Tuning a minibinder against a YHS domain-containing protein

The target is a YHS domain-containing protein from Alphaproteobacteria.

Target sequence: MKLYVLITALLGLTLFTPSYAAADEKPIYTSWRNNIAVGGYDTVSFFVGTPQLGKSEFSAQYKGATWHFQTEANRDLFLANPTAFAPQYGGYCAWAIARGKLAKGSPKHWYVENGRLYLNFNDRIRDRWLADKESFIEMADERWPDILE

Starting minibinder: QLSEEGLTPEQKENRRKKRELAAQFFARLDKMNQSSSKKLNAKLKKERKEIIEAMEALPPDPKSQQ

Co-folded model of the target and the binder:
Amino acid sequence: MKLYVLITALLGLTLFTPSYAAADEKPIYTSWRNNIAVGGYDTVSFFVGTPQLGKSEFSAQYKGATWHFQTEANRDLFLANPTAFAPQYGGYCAWAIARGKLAKGSPKHWYVENGRLYLNFNDRIRDRWLADKESFIEMADERWPDILE
Amino acid sequence: QLSEEGLTPEQKENRRKKRELAAQFFARLDKMNQSSSKKLNAKLKKERKEIIEAMEALPPDPKSQQ
Repeated sequence: MKLYVLITALLGLTLFTPSYAAADEKPIYTSWRNNIAVGGYDTVSFFVGTPQLGKSEFSAQYKGATWHFQTEANRDLFLANPTAFAPQYGGYCAWAIARGKLAKGSPKHWYVENGRLYLNFNDRIRDRWLADKESFIEMADERWPDILE
Repeated sequence: QLSEEGLTPEQKENRRKKRELAAQFFARLDKMNQSSSKKLNAKLKKERKEIIEAMEALPPDPKSQQ
């Protein structure tokens, strides 16, 4: 008879306890002041025109942060597929991630490459990142998200 | 995944239309991710903007005021 089967509930719960490695650093960069992602910019707007500030009346929760949108439509698009619009590397500076460091990413220093949004700390860093972006993306992809630990 | 409890048939149909428009938007985004053609990518960006405008023309969802 099946003593082996009685272990399945134990295997389903105890063997695959999720690793909550998020304890050290936030997965989404936000200011300490307000826990709002991307400085309150509507991340969908980066993909359809010029970046626009969102409104608190159109908000969503995602990965522990509050996200603002300019319209209900933009929020609904985000909620349907957040990874399509959320900045890479949680909105931390893409150049810094490639260099093994966490730094603020600013929506004012943005770039969209192959349908993905990247943020950098300032114009000088974004320009440096752009000069060799394929290499910096590759390095950052290897470090993310383990760098949060 | 918003509850449909208490929605009128018209409100349910508006949600279905939004889901269809969202699917059309993501199709154009996926094509951009696969293409290096500047002409095609410009056309796809224009189509994405038109799709959002169509979504904005639908009535607000009664459960979206959070």

Nothing here was tested at the bench: all structures and all effects on binding are model predictions.

The first round combines p.Ala22Val, p.Phe25Gln and p.Arg48Asn, and the predicted effect is strongly negative. The model cannot place this variant reliably. In the starting binder, Phe25 on helix 1 rests against the target's Val48, Leu77 and Phe85, while Ala22 just grazes Leu77. On helix 2, the binder's Arg48 hydrogen-bonds to the backbone of target Phe47. Glutamine is a polar replacement for a ring in greasy surroundings, and asparagine may be too short to reach that backbone, but the three effects cannot be separated.

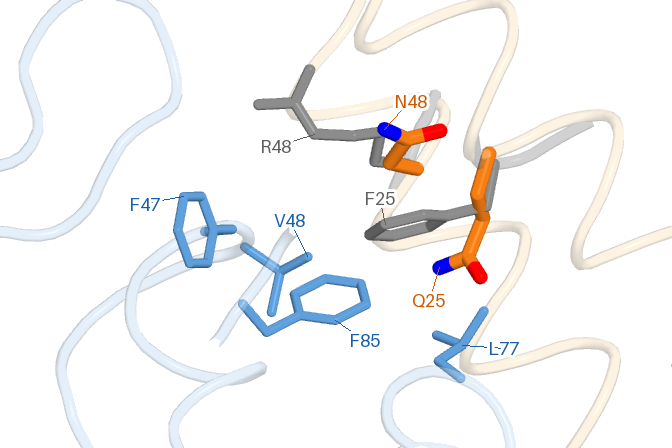
The substitutions p.Phe25Gln and p.Arg48Asn, overlaid on the earlier pose near target Phe47, Val48, Leu77 and Phe85, with old side chains in gray, new ones in orange and target residues in blue. Here and below, any dashes link polar atoms that lie close in one sampled model; a bond that most other predictions lack is treated as absent in the text.

With p.Phe26Trp alone, the design is expected to be a weaker binder. Phe26, on helix 1, lies against the target's Leu77, Ala80, Asn81 and Phe85, and the tryptophan version has no dependable placement. Both residues are aromatic, so the likely problem is fit: the larger double ring may not suit a surface that accommodates phenylalanine.

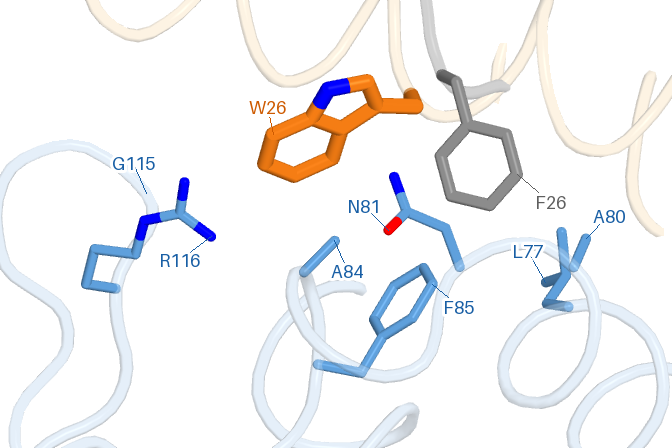
The substitution p.Phe26Trp beside target Leu77, Ala80, Asn81, Ala84, Phe85, Gly115 and Arg116.

Next come p.Ala27Pro, p.Arg48Lys and p.Glu56Asp, and this variant is predicted to bind much more tightly than the start. On helix 2, the binder's Glu56 touched and hydrogen-bonded to target Thr71. The shorter Asp56 does the same, and also meets Ala73 and hydrogen-bonds to its backbone. Lys48 preserves the bond to the target's Phe47 backbone. Position 27, in helix 1, makes no lasting contact as either residue. Elsewhere, the binder's Asn33 trades its hydrogen bond to target Gly115 for simple contact, and its Lys45 slips away from target Val48.

The better-placed carboxylate is an appealing explanation, though proline could also alter the helix, and no substitution is tested alone. All three are carried forward.

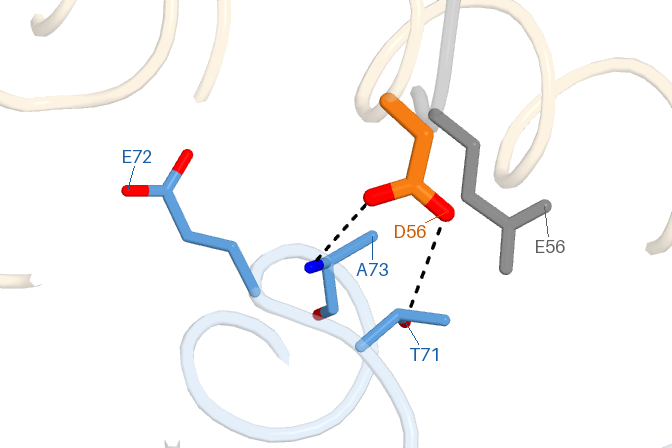
The substitution p.Glu56Asp with target Thr71, Glu72 and Ala73.

For p.Lys18Glu, the predicted effect is sharply negative relative to the new best design so far. Lys18, on helix 1, forms a salt bridge with the target's Glu72, and without it the model finds no convincing arrangement of the two proteins. Reversing the charge probably turns attraction into repulsion, especially with the target's Asp76 also nearby.

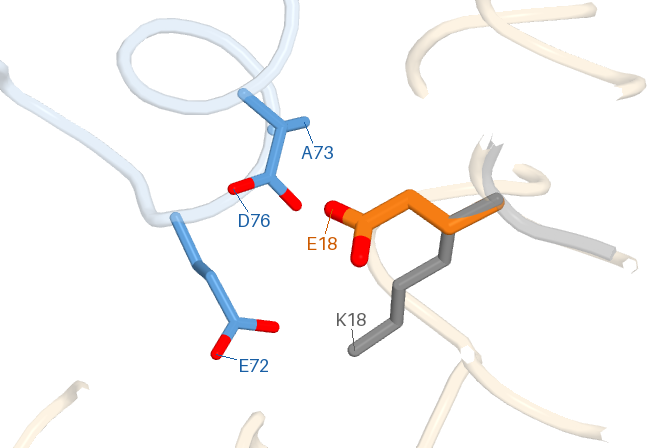
The substitution p.Lys18Glu, overlaid on the earlier pose near target Glu72, Ala73 and Asp76.

The substitution p.Glu4Asp gives what is expected to be a stronger binder. Position 4 is in a loop near the binder's N-terminus, and neither residue there stays in touch with the target, so the contacts do not explain the gain. Asp4 joins the best design so far.

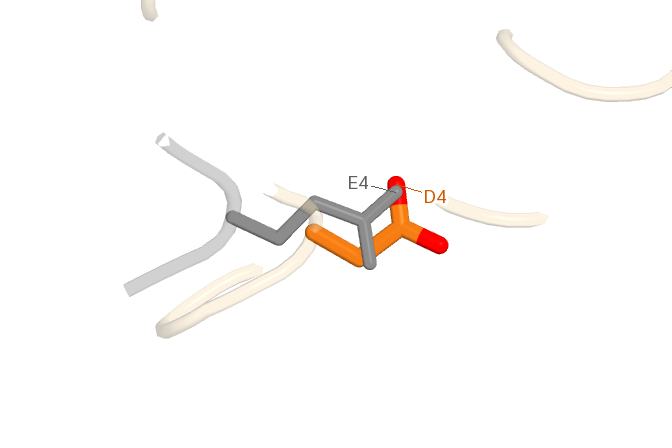
The substitution p.Glu4Asp, with no target residue near enough to draw.

A round with p.Gln1Met, p.Asn33Phe and p.Asp56Thr is predicted to bind far more weakly, and yields no trustworthy complex. The binder's Gln1 had no regular partner, Asn33 on helix 1 sat against target Gly115, and Asp56 was hydrogen-bonded to Thr71 and the Ala73 backbone. Phenylalanine may be too bulky beside that glycine, and threonine lacks the carboxylate of aspartate. Either could contribute.

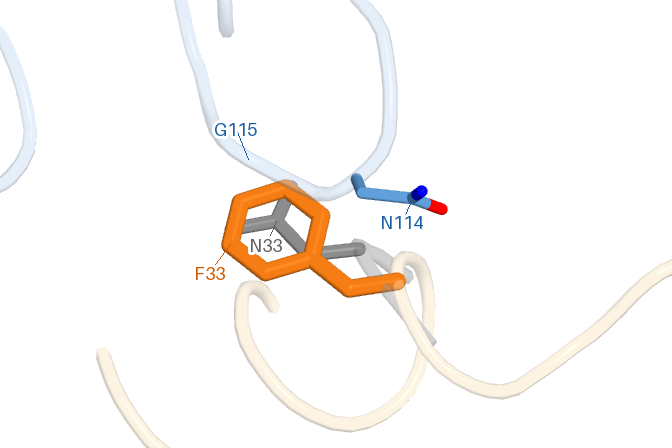
The substitution p.Asn33Phe next to target Asn114 and Gly115.

Pairing p.Asn33Leu with p.Asp56Trp has a large negative predicted effect. Again the binder cannot be positioned with confidence. Leucine makes the contact with target Gly115 nonpolar, while tryptophan puts a big ring where a small acid accepted hydrogen bonds from Thr71 and Ala73. These edges of the site may prefer compact polar residues, although the two positions change together.

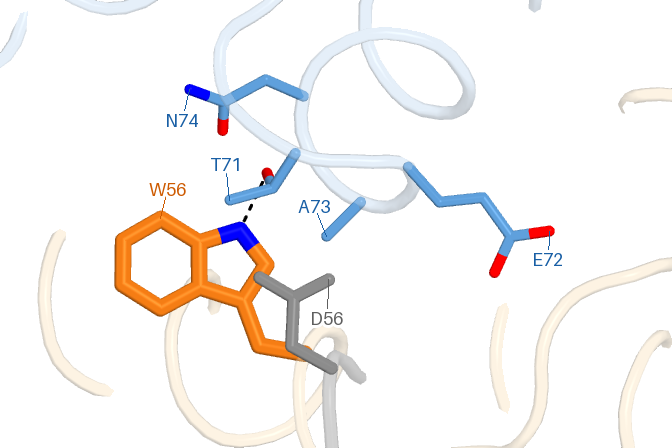
The substitution p.Asp56Trp alongside target Thr71, Glu72, Ala73 and Asn74.

The design carrying p.Ala22Gln and p.Phe26Met is expected to be a much weaker binder. Where alanine hardly reached target Leu77, Gln22 leans on it and hydrogen-bonds to the backbone of Asp76. Met26 keeps the target's Asn81 and Phe85 but loses Leu77 and Ala80. The binder's Lys18 gains a salt bridge to Asp76 and its Asn33 meets Asn114, while Asp56 loses its snug fit against Ala73. The new contacts may be poor compensation for the surface the phenylalanine ring covered, or the longer residue at 22 may itself be a burden.

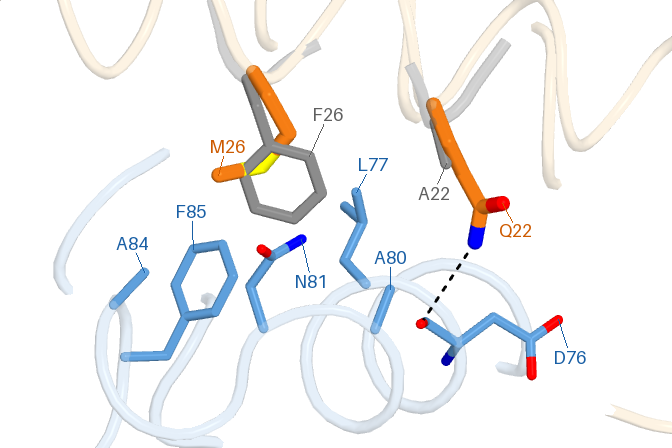
The substitutions p.Phe26Met and p.Ala22Gln facing target Asp76, Leu77, Ala80, Asn81, Ala84 and Phe85.

Together, p.Lys45Leu and p.Gln65Gly have a positive predicted effect. On helix 2, Lys45 only brushed the target's Val48 and Gly49, whereas Leu45 settles against Val48, and the binder's Lys48 now rests on that valine too. In the binder's tail, position 65 merely swaps a faint contact with target Phe58 for one with Arg75. Covering a hydrophobic valine with leucine is the more obvious explanation, but the glycine may play a part. Both substitutions are kept.

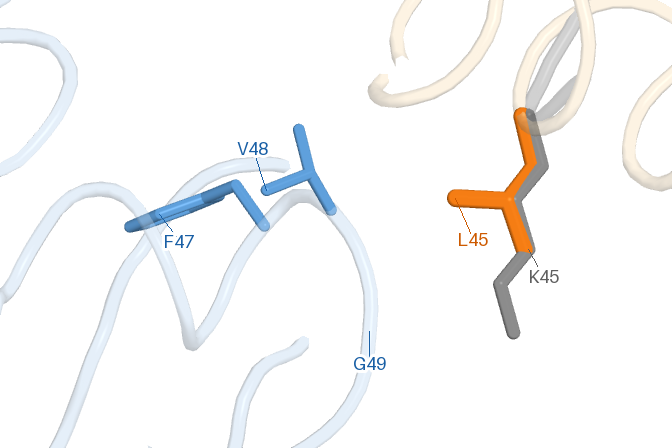
The substitution p.Lys45Leu by target Phe47, Val48 and Gly49.

With p.Phe26Leu and p.Gln66Met, the binder is predicted to bind much more weakly than the best design so far. No reliable complex emerges. Gln66, at the binder's C-terminus, had no persistent contact, so suspicion falls mainly on position 26. Leucine is hydrophobic, but it lacks the flat ring that spanned the target's Leu77, Ala80, Asn81 and Phe85.

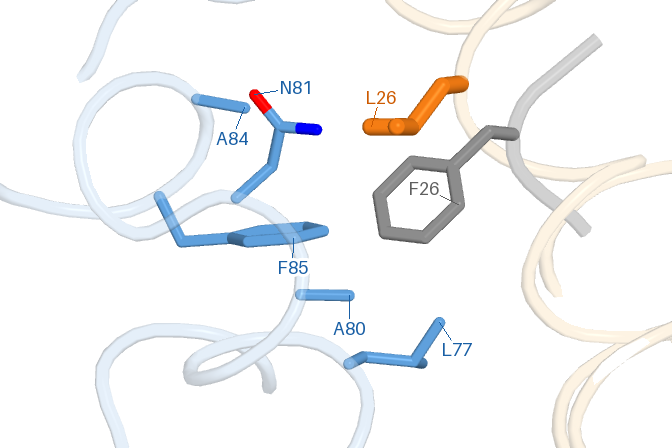
The substitution p.Phe26Leu opposite target Leu77, Ala80, Asn81, Ala84 and Phe85.

On its own, p.Ala22Tyr has a strongly negative predicted effect. The tyrosine lies against target Asp76 and Leu77, much more contact than alanine made, and the binder's Lys18 picks up the salt bridge to Asp76. However, the binder's Asp56 no longer nestles against Ala73, and its Ser64 loses its hold on Glu72, hydrogen bond included. A plausible reading is that a large residue here wedges the binder out of its preferred seat.

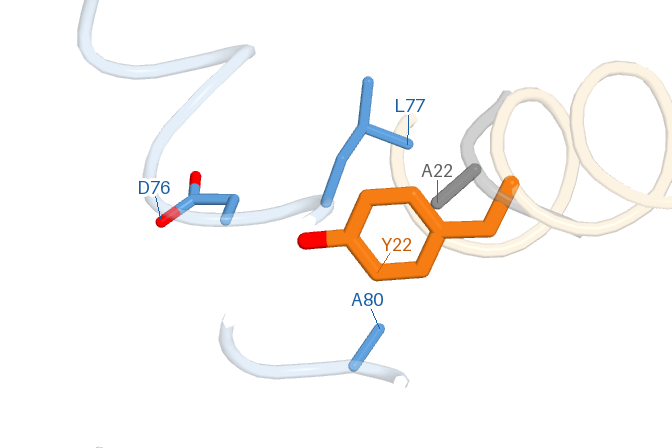
The substitution p.Ala22Tyr near target Asp76, Leu77 and Ala80.

A weaker binder is expected from p.Ile52Met. Ile52, on helix 2, bridges the target's Val48 and Leu77, while methionine reaches only Val48. The binder's Lys48 also comes off that valine, and Asp56 loses its hydrogen bond to Thr71. The branched, less flexible isoleucine seems to fill this space in a way that steadies its neighbors along the helix.

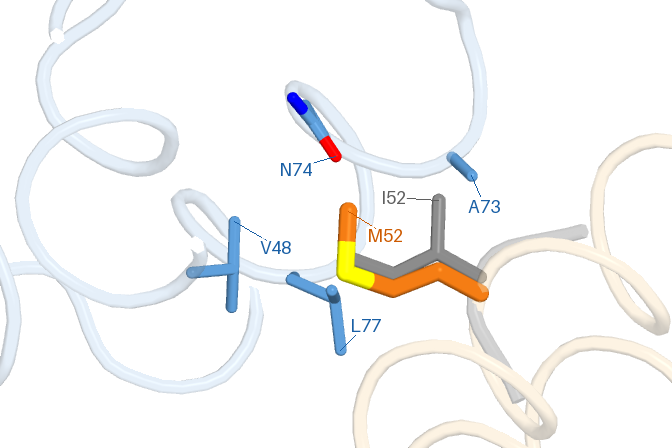
The substitution p.Ile52Met among target Val48, Ala73, Asn74 and Leu77.

The variant with p.Ala22Leu is predicted to bind far more weakly. Leu22 sits against target Leu77 and Ala80, a sensible chemical match, and the binder's Lys18 gains contact and a salt bridge with Asp76. These gains do not explain the drop. Still, valine, glutamine, tyrosine and leucine at position 22 all appear in poorer designs, the last two as lone changes, which suggests that helix 1 needs a small residue here.

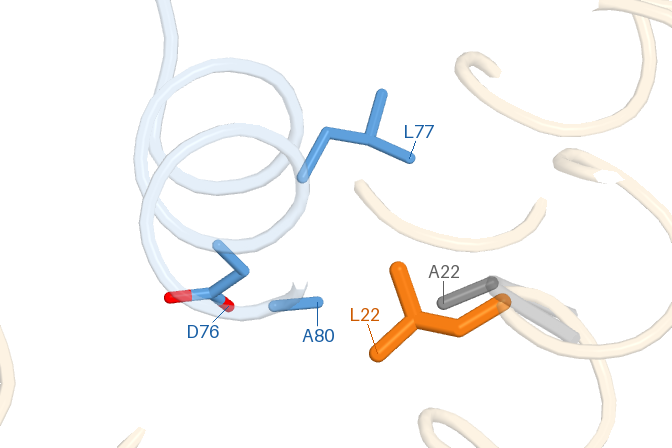
The substitution p.Ala22Leu with target Asp76, Leu77 and Ala80.

For p.Asp56Ser combined with p.Pro59His, the predicted effect is large and negative. Ser56 only skims target Ala73, and the aspartate's hydrogen bonds are gone. His59, in the loop after helix 2, meets Glu72 and Ala73, where proline had no steady partner. The whole binder shifts: its Asn41 reaches target Asn114, and its Lys48 leans on Phe47 and bonds to the Ala84 backbone, but its Phe25 leaves Val48, Leu77 and Phe85. Either substitution could drive the move, and losing that hydrophobic contact probably accounts for much of the cost.

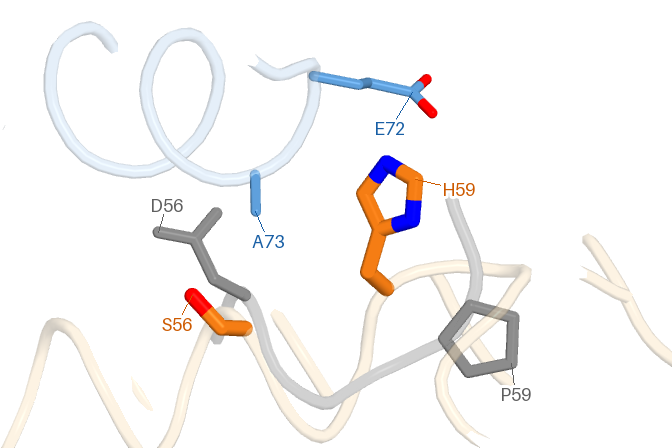
The substitutions p.Asp56Ser and p.Pro59His near target Glu72 and Ala73, with the old binder overlaid on the new pose.

The combination of p.Leu45Ile, p.Lys48Phe and p.Asp56Thr is expected to make a far weaker binder. Ile45 still covers target Val48. The binder's Phe48, however, makes only glancing contact with Phe47 and Val48, and its ring cannot donate lysine's hydrogen bond. Thr56 loses the bonds to Thr71 and Ala73. Along helix 1, Phe25 leaves target Val48, Phe26 leaves Leu77 and Asn33 leaves Gly115, despite new contacts from Lys18 to Asp76, Phe26 to Ala84 and Met32 to Gly115. Removing polar anchors from helix 2 may unsettle both helices.

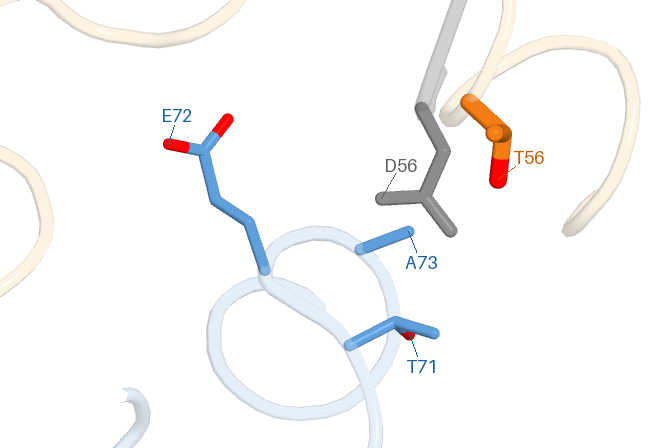
The substitution p.Asp56Thr beside target Thr71, Glu72 and Ala73.

With p.Phe26His, p.Leu29Glu and p.Met55Trp, the design is predicted to bind much more weakly, and the model settles on no credible complex. Histidine puts a more polar ring on the surface Phe26 occupied. Glutamate brings a charge to where the binder's Leu29, on helix 1, lay against target Phe47 and Phe85. Tryptophan may crowd the spot where Met55, on helix 2, met Ala73 and Leu77. Any of these could be responsible.

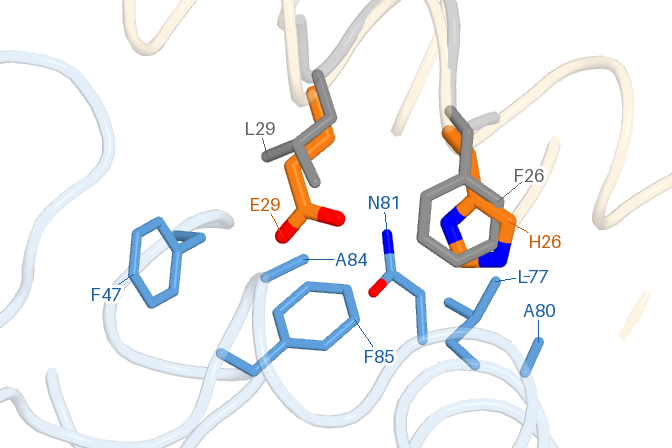
The substitutions p.Phe26His and p.Leu29Glu, overlaid on the earlier pose near target Phe47, Leu77, Ala80, Asn81, Ala84 and Phe85.

The best design overall carries p.Glu4Asp, p.Ala27Pro, p.Lys45Leu, p.Arg48Lys, p.Glu56Asp and p.Gln65Gly. It is predicted to bind much more tightly than the start, and the model is confident in its interface.

Final minibinder: QLSDEGLTPEQKENRRKKRELAAQFFPRLDKMNQSSSKKLNAKLLKEKKEIIEAMDALPPDPKSGQ

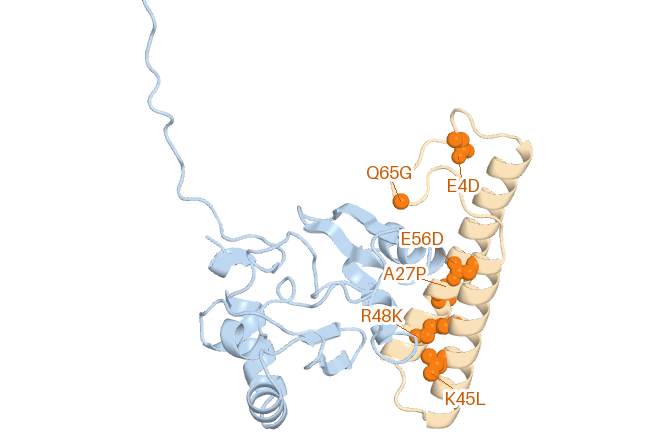
The whole final complex, with the target in pale blue, the binder in pale orange and side chains that differ from the start as orange spheres.

The predictions favor a binder that covers the target's hydrophobic patch of Phe47, Val48, Leu77 and Phe85 with well-fitted nonpolar side chains. Helix 1 supplies Phe25, Phe26 and Leu29, and helix 2 supplies Leu45, Ile52 and Met55. Shape appears to matter as well as greasiness, since tryptophan at 26 and methionine at 52 each do worse as single changes.

Around that patch, the predictions favor a positive charge at binder position 18 for target Glu72, a lysine at 48 to reach the Phe47 backbone, and a short acid at 56 for Thr71 and Ala73. The binder's Asn33 rests by Gly115, while Asp61 and Ser64 hold its tail against Glu72 and Arg75. Of these, only position 18 is tested alone. The changes to avoid are an acid at 18, anything larger than alanine at 22 and, more tentatively, polar residues on the hydrophobic patch or bulky hydrophobic ones at 33, 48 and 56. Extra contacts are no guarantee: every variant that adds the salt bridge from Lys18 to target Asp76 is predicted to bind more weakly.